Changing a nanobody against LD46221p, one design at a time

Target, LD46221p (possibly one domain of the full protein): MESNSSEMEGNGGKIAETAPTNDSSPSLNILCAICNEFFRANDIIFSTSRCGHVFHKDCLTRWLNRSRTCPQCRDPCDRRRVHRLYLNFAEAPEFDDTELPKVAMDWVPIDLDRDSLPDAHLPPEGAVQCGTNEDGLPTYVARGYYHDDLLPAPYVPEKKAAFGSHSCSARTLTDDVEILVLNDCDYKWVPGQHGTYPRDALNTGYSELGEVTYTGRGLYQGILRLGKVHPSHKVMYIPHHGQEVSVNTYEVLVVTPRDQADR
Starting design, a nanobody numbered sequentially along the chain: QVQLVESGGGLVQAGGTLKLSCAASGSIIGMLELAWYRQAPGKQRELVASILADDTTKYADSVKGRFTISKDNAENTLYLRMNSLKPEDTAVYYCKAERVLRRGFRDYWGQGTQVTVSS

Structure prediction before any mutation:
Amino acid sequence: MESNSSEMEGNGGKIAETAPTNDSSPSLNILCAICNEFFRANDIIFSTSRCGHVFHKDCLTRWLNRSRTCPQCRDPCDRRRVHRLYLNFAEAPEFDDTELPKVAMDWVPIDLDRDSLPDAHLPPEGAVQCGTNEDGLPTYVARGYYHDDLLPAPYVPEKKAAFGSHSCSARTLTDDVEILVLNDCDYKWVPGQHGTYPRDALNTGYSELGEVTYTGRGLYQGILRLGKVHPSHKVMYIPHHGQEVSVNTYEVLVVTPRDQADR
Amino acid sequence: QVQLVESGGGLVQAGGTLKLSCAASGSIIGMLELAWYRQAPGKQRELVASILADDTTKYADSVKGRFTISKDNAENTLYLRMNSLKPEDTAVYYCKAERVLRRGFRDYWGQGTQVTVSS
């Protein structure tokens, strides 16, 4: 009876001020660090790919047009290293496993934690299988962070790891591994040699010096292997028995998302 | 709303040195660009030096090698160290801060501080 007297007293504008229905909707209490406004449900939210800080799309675009840093932590960032976040703002309804809308091409994080669900390491639908590792195990197009590099790297589901070539060694990657997932895309492998790559090559990774590196495939000892095309080094590197080996001829991955005209 | 207050101006002999300060009433970490402008009598306001959030600096040709812009995020203060001053550097110096807003940009200006360089 006490709540009814308060609500009855506050009819009209006071009810709107004392009825915090927005508290259930805006559970985030998260500000865009650029403009200092709360995120709203209809906002387009971008994240920086390296550090993961989040901002309004328009705020971040204006910032990065003039400063190549994360507005919050000052890590290196540019307009090519951002992505949109889709946040779900719903009470927990009777949950349906219906998939959310998929993008045409995405780098999907894969959960390799030992405490993860049994199937968390399996490649998602749309993952790109190509070649094998040195033991004949199937490999998938992936990438992973190693220090200041983002390494194009084969993912081996059976080993629950990706293997990135860096500094003469094959680095075992189990944190921050992303699998290439293609939904409604065309892709092809375009010949290259001695560090060459097609103009429309997929920008898979980068070196600590900021040079873009590409996903490649090539034969090594008769086996089709995924690797890292490093243009300034004029080779493709392949992880092989804990070491990095190189080949001078290879093919480079090109992904062409379909547009409205092609559909 | 951010307030900017310049200080450190005054009269100085040619060849002398001054250090201007611009104190902000709020954090300058969120500013995309901080800058010093100057306006001599009868002339338009001109950029002297700027510093972006990534510490990239830019200087007018007339002050390169003589002036140094810097900032102290902990003190929310922008600085301009002016060496080898010339009579043509005589002007009112203004601090500017630029913030990105949800829609566009916002410029904040100080009131200015007079610098006079005598022969």
Every structure and every ranking below was computed; none was measured.

Design 1. I29F + G104N + R106K changed one residue in CDR1 and two in CDR3. With all three in place, the binder was predicted, plausibly, to bind the target better, and they were carried forward. I29 had only grazed the target's W63 and R74. F29 packed on the target's Q72 and R74, and its backbone hydrogen-bonded to R74. At 104, a backbone hydrogen bond to the target's R62 gave way to a light touch, while residue 106 had no steady contact before or after. The larger, aromatic side chain at 29 may have helped, but the three changes were not separated.

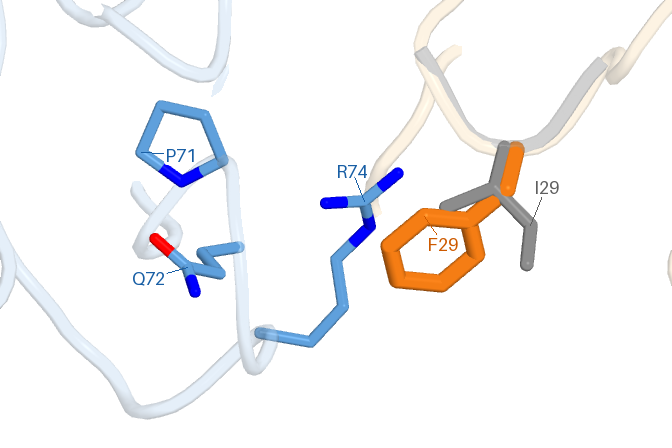
I29F beside the target's P71, Q72 and R74, with the old side chain in gray, the new one in orange and the target's residues in blue. Throughout, dashed lines are the polar contacts of just the one model drawn; a bond that most other predictions lack is treated as absent in the text.

Design 2. V100A + R102G trimmed two neighboring CDR3 side chains. With both, the binder may well bind the target far less avidly, according to the prediction, so the working design stayed as it was. V100 had packed on the target's I34, C59, R62 and W63. R102 had formed salt bridges with the target's E37 and D43, packed on C35 and H56, and made a backbone hydrogen bond to R62. The model gave no trustworthy placement for the variant. Losing the positive charge at 102 probably hurt, though the pair cannot be divided.

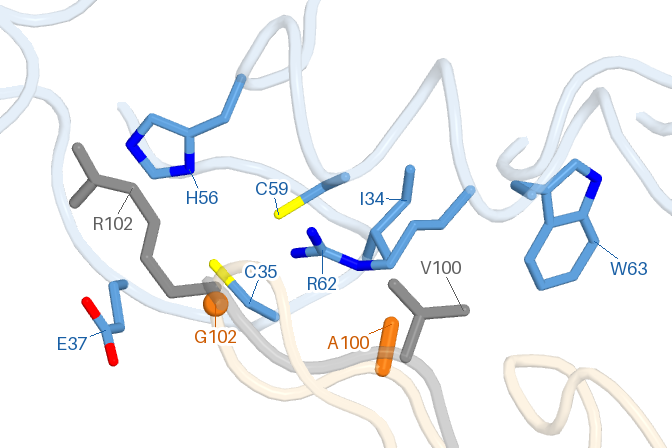
V100A and R102G, laid onto the earlier design's pose, near the target's I34, C59, R62 and W63 and its E37 and H56.

Design 3. D54A + L101N + R103T changed one CDR2 residue and two in CDR3. The variant was predicted to underperform the working design by a wide margin, and it was set aside. D54 had packed on the target's S67, and L101 had made a backbone hydrogen bond to R62. R103 had done more: a salt bridge with the target's D106, a side-chain hydrogen bond to the backbone of W107, and packing on W107. Threonine carries no charge to pair with D106, a likely part of the loss, but three changes came together and no reliable pose showed what replaced these contacts.

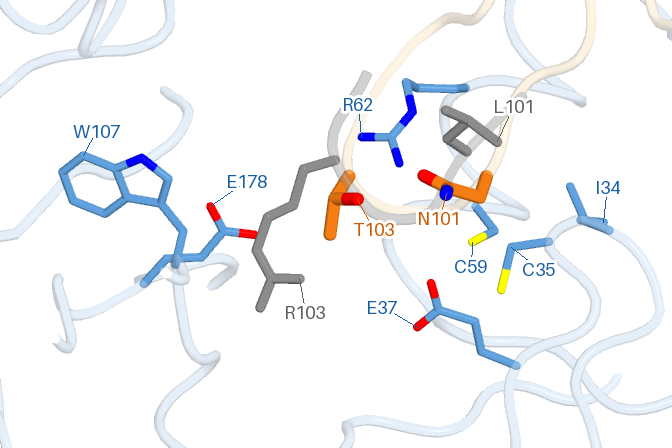
L101N and R103T, laid onto the earlier design's pose, with the target's R62, W107 and E178 among the residues drawn.

Design 4. R99Y + R103L replaced two CDR3 arginines. Benchmarked against the working design, this variant ranked far lower for predicted binding, and neither change was kept. The side chain of R99 had hydrogen-bonded to the backbone of the target's I34, while R103 had held its salt bridge with D106 and its contacts with W107. Leucine is uncharged and cannot make that salt bridge, which may account for some of the drop. The variant's own pose was too uncertain to read, and R99Y was never tried alone.

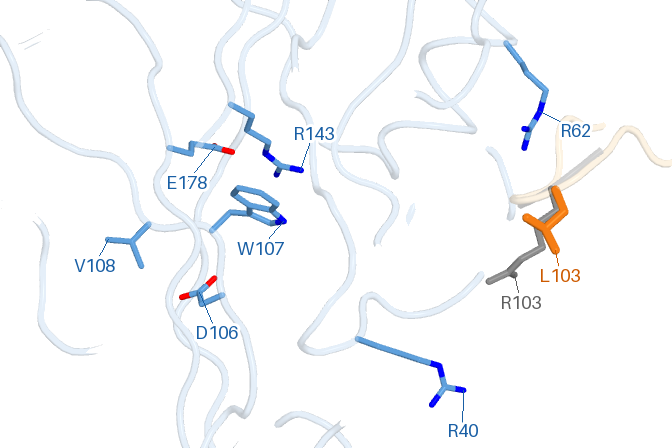
R103L near the target's D106, W107 and R143.

Design 5. F29L went back to CDR1 with a single change, swapping an aromatic side chain for a branched aliphatic one. With it in place, the binder was predicted, plausibly, to bind the target much worse, so F29 stayed. F29 had packed on the target's Q72 and R74 and made a backbone hydrogen bond to R74. Leucine is still greasy but lacks the flat ring, which probably suited this polar, charged patch better. With no dependable pose for the variant, the size of the fall remains unexplained.

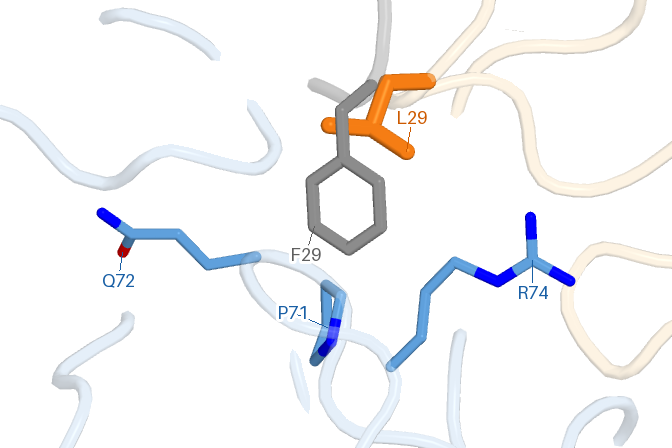
F29L beside the target's P71, Q72 and R74.

Design 6. V100M + L101A altered two adjacent CDR3 residues. With both, the binder may well bind the target less avidly, the model predicted, and the working design was unchanged. The direct contacts hardly moved: M100 packed on the same I34, C59, R62 and W63 of the target, and A101 kept the backbone hydrogen bond to R62. Elsewhere, the binder's R103 gained a salt bridge with the target's E178, while F105 lost its packing on R62. That lost packing may have mattered, but the contacts do not settle the result or say which change was responsible.

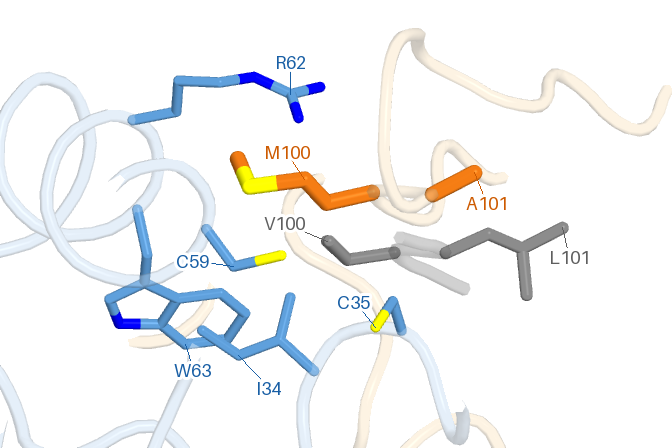
V100M and L101A near the target's I34, C35, C59, R62 and W63.

Design 7. F29G removed the CDR1 side chain altogether. The variant was predicted to underperform the working design by a wide margin, and F29 was retained. Glycine has nothing to pack on the target's Q72 and R74, where the phenylalanine had rested, and that loss is the likeliest reason. Whether the backbone hydrogen bond to R74 survived is unknown, because the model could not place the variant with confidence.

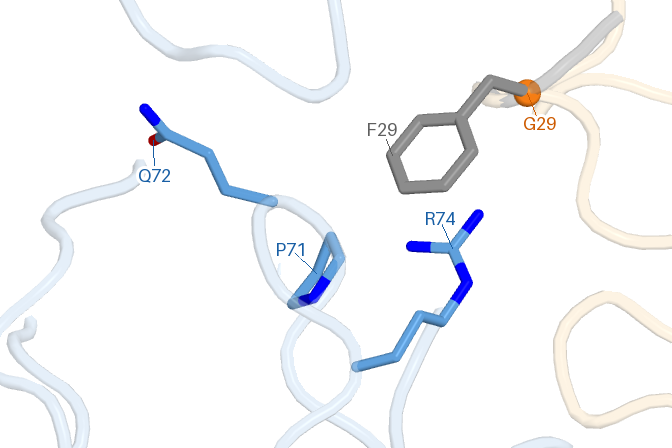
F29G, laid onto the earlier design's pose, beside the target's P71, Q72 and R74.

Design 8. G30I + T56R joined a CDR1 change to a CDR2 change. Benchmarked against the working design, the variant ranked higher for predicted binding, and both changes were carried forward. G30 had brushed the target's W63 and R74; I30 made similarly light contact with A33 and W63. T56 had no steady contact, whereas the side chain of R56 hydrogen-bonded to the backbone of the target's R66. The binder's D54 also gained a side-chain hydrogen bond to the backbone of R68. Arginine's long, polar side chain plausibly helped, but the pair was never split.

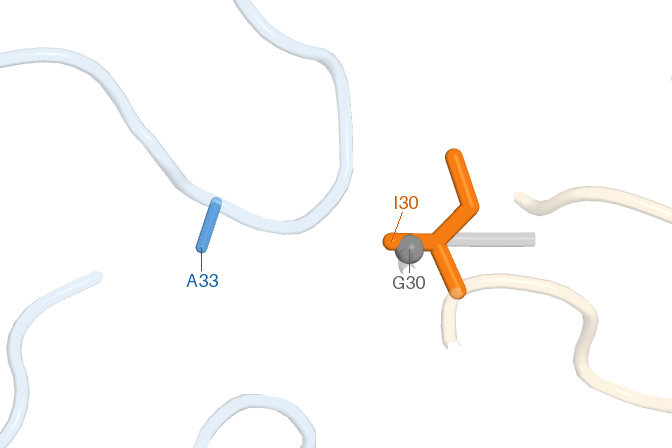
G30I near the target's A33.

Design 9. R102E reversed the charge of a CDR3 side chain. With it in place, the binder was predicted, plausibly, to bind the target much worse, and R102 was kept. In the working design, R102 formed salt bridges with the target's E37, D43 and D58, packed on C35, E37 and H56, and made a backbone hydrogen bond to R62. Glutamate would bring a negative charge to this acidic group, so repulsion is a reasonable inference, although no confident pose was available to show it.

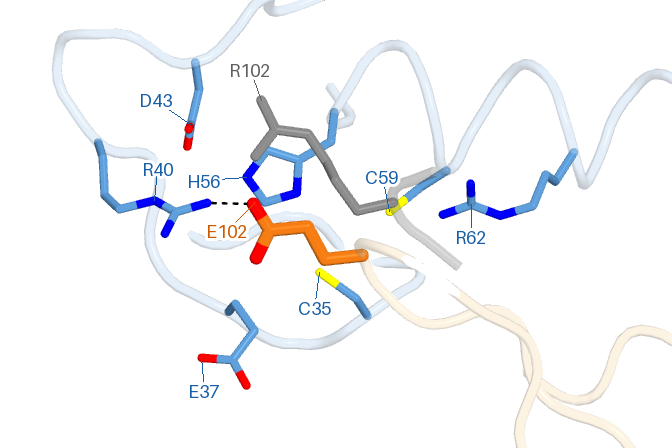
R102E among the target's E37, D43, H56 and R62.

Design 10. R102K kept the positive charge at the same CDR3 position. With it, the binder may well bind the target less avidly, by prediction, so the arginine stayed. K102 still paired with the target's D43, packed on C35, E37 and H56, added C59, and kept the backbone hydrogen bond to R62. It lost the salt bridges with E37 and D58, and the whole pose shifted. The positive charge alone apparently did not replace everything arginine did here.

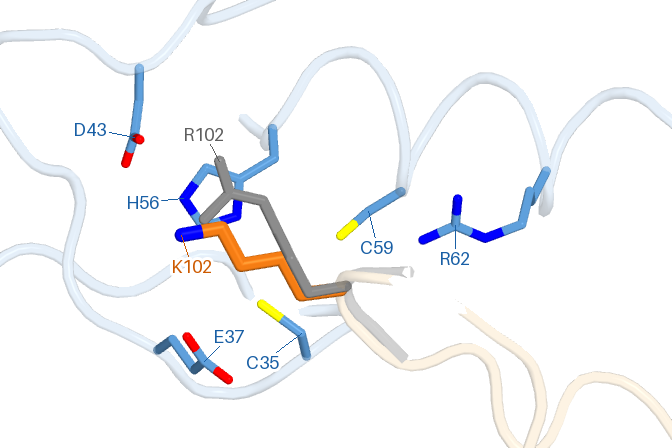
R102K, with the old binder laid onto the new pose, among the target's E37, D43, H56 and C59.

Design 11. F29L was tried again in CDR1, this time with I30 and R56 present. The variant was predicted to underperform the working design, though not as severely as before, and F29 remained. This time the pose could be read: L29 kept the backbone hydrogen bond to the target's R74 but lost the packing on Q72 and R74. The binder's K71 also came close to R74, placing two positive charges near each other. Loss of the aromatic packing remains the simplest explanation.

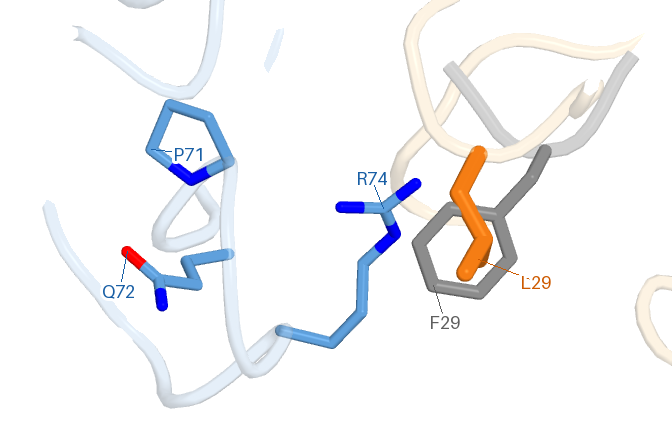
F29L in the later working design, beside the target's P71, Q72 and R74.

Design 12. F29D put an acidic side chain at the same CDR1 position. Benchmarked against the working design, it ranked lower for predicted binding and was not kept. D29 gained a salt bridge with the target's R74 and retained the backbone hydrogen bond there, but the packing on Q72 and R74 was gone. The binder's A53 lost its own backbone hydrogen bond to R74, and V100 no longer packed on W63. The new charge pair apparently did not make up for these losses.

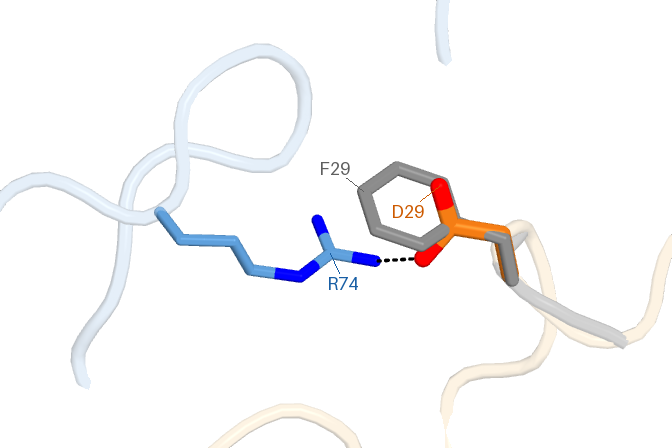
F29D, with the old binder laid onto the new pose, beside the target's R74.

Design 13. E33Y exchanged an acidic CDR1 side chain for an aromatic one. With it in place, the binder was predicted, plausibly, to bind the target better, and the change was carried forward. E33 had made a salt bridge with the target's R66; Y33 packed on that same residue instead. The binder's L52 also began to pack on R66, D54 gained a backbone hydrogen bond to S67, and R102 packed on L100. Aromatic rings often sit well against arginine, which may explain why giving up the charge pair was tolerable.

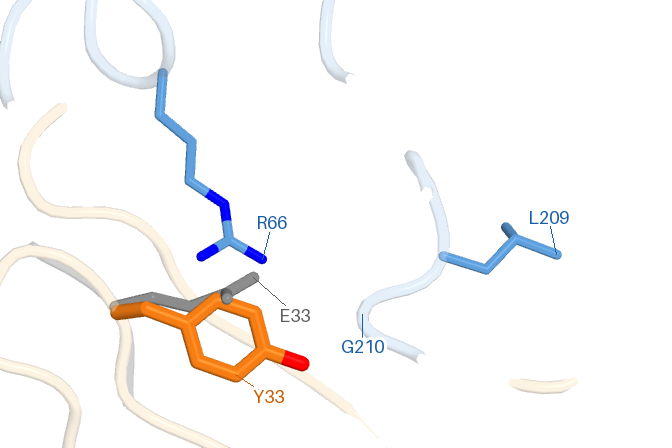
E33Y, with the old binder laid onto the new pose, near the target's R66, L209 and G210.

Design 14. A53L enlarged a small CDR2 side chain. With it, the binder may well bind the target far less avidly, the model predicted, and alanine was kept. A53 had packed on the target's W63 and made a backbone hydrogen bond to R74. Leucine is bulkier, so crowding is a fair inference, but without a trustworthy pose it cannot be confirmed.

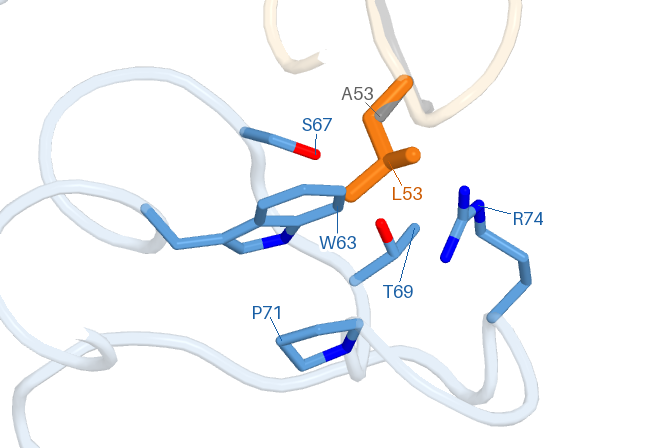
A53L, laid onto the earlier design's pose, near the target's W63, S67 and R74.

Design 15. L52Y + A53K + R102Y changed two CDR2 neighbors and one CDR3 residue. The variant was predicted to underperform the working design by a wide margin, and all three changes were dropped. L52 had packed on the target's R66; A53 had packed on W63 and bonded through its backbone to R74; R102 had paired with D43 and packed on C35, H56 and L100. Tyrosine at 102 lacks the positive charge for D43, a probable cost, but no single change can be blamed and the new pose was unreliable.

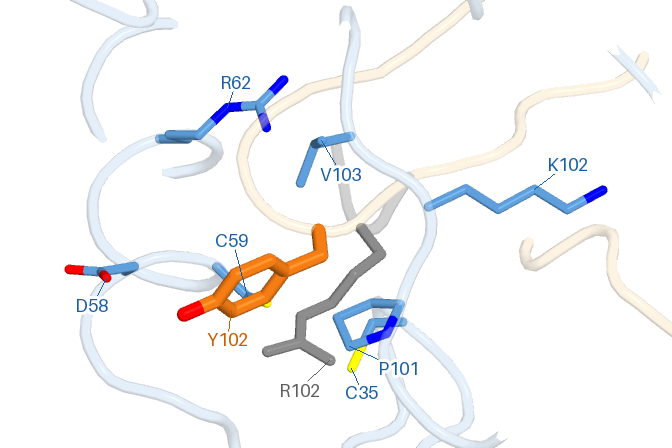
R102Y near the target's C35, D58, R62 and P101.

Design 16. F29S placed a small polar side chain in CDR1. Benchmarked against the working design, it ranked lower for predicted binding, and F29 stayed. S29 kept the backbone hydrogen bond to the target's R74 but not the packing on Q72 and R74, and A53 lost its backbone hydrogen bond to R74. Serine is probably too small to cover the surface that phenylalanine had covered.

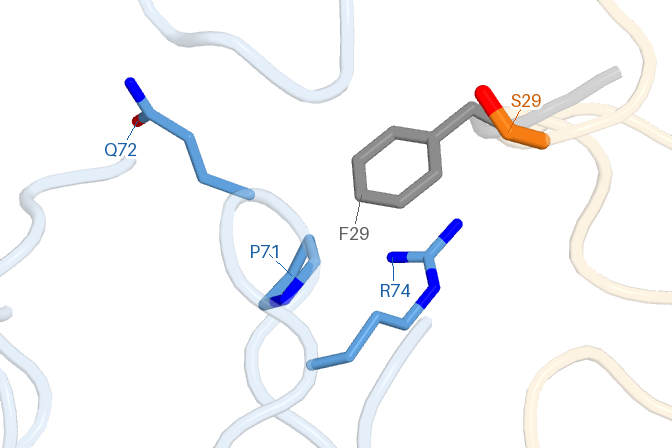
F29S beside the target's P71, Q72 and R74.

Design 17. D54S replaced an acidic CDR2 side chain with a smaller, neutral one. With it in place, the binder was predicted, plausibly, to bind the target much worse, and D54 was retained. D54 had packed on the target's S67 and T69, made a backbone hydrogen bond to S67, and used its side chain to hydrogen-bond to the backbone of R68. Serine is polar too, so the lost negative charge or the shorter reach may be what mattered; the model's uncertain pose does not say.

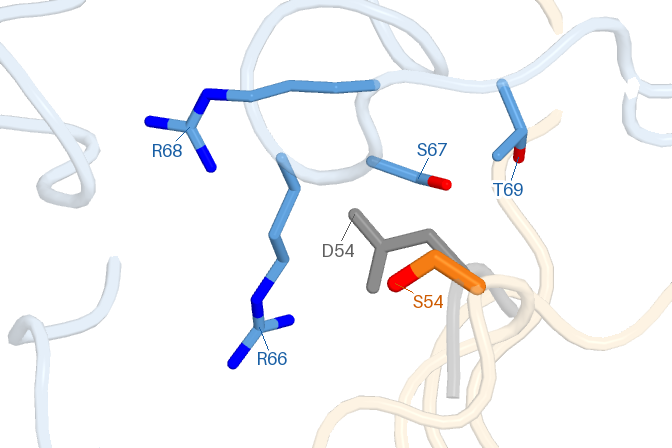
D54S, laid onto the earlier design's pose, near the target's S67, R68 and T69.

The best prediction belonged to the design completed by E33Y, which carried I29F + G30I + E33Y + T56R + G104N + R106K. It ranked far better than the starting design for predicted binding, with moderate confidence in its interface.
Final design: QVQLVESGGGLVQAGGTLKLSCAASGSIFIMLYLAWYRQAPGKQRELVASILADDRTKYADSVKGRFTISKDNAENTLYLRMNSLKPEDTAVYYCKAERVLRRNFKDYWGQGTQVTVSS

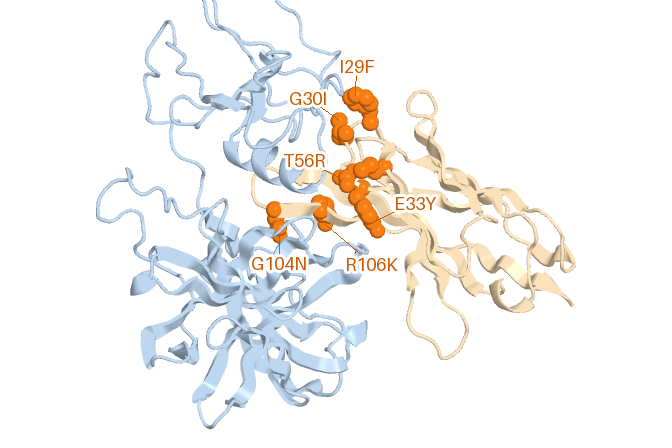
The whole final complex, with the target in pale blue, the binder in pale orange and the side chains that differ from the start as orange spheres.

What this target wants from a binder, as far as the predictions go, begins with an aromatic side chain at position 29, lying on the target's Q72 and R74. Leucine, glycine, aspartate and serine all ranked lower there, even when the backbone hydrogen bond to R74 survived. At 33, tyrosine packing on R66 was favored over glutamate.

In CDR2, the predictions favor keeping aspartate at 54, near S67, R68 and T69, and a small residue at 53, against W63. Leucine at 53 did badly alone, and lysine did badly in company. Arginine at 56 looks useful for its bond to the backbone of R66, but it was tested only alongside G30I.

In CDR3, arginine at 102 suits the acidic patch around D43. Lysine was a poorer substitute, glutamate much poorer, and glycine and tyrosine failed only in combinations. Arginine at 103, paired with D106, also seems worth keeping, as does V100 in its contact with I34, C59, R62 and W63, though neither was tested alone. The changes to avoid are those that strip or reverse the charge at 102, shrink the side chain at 29, or add bulk at 53.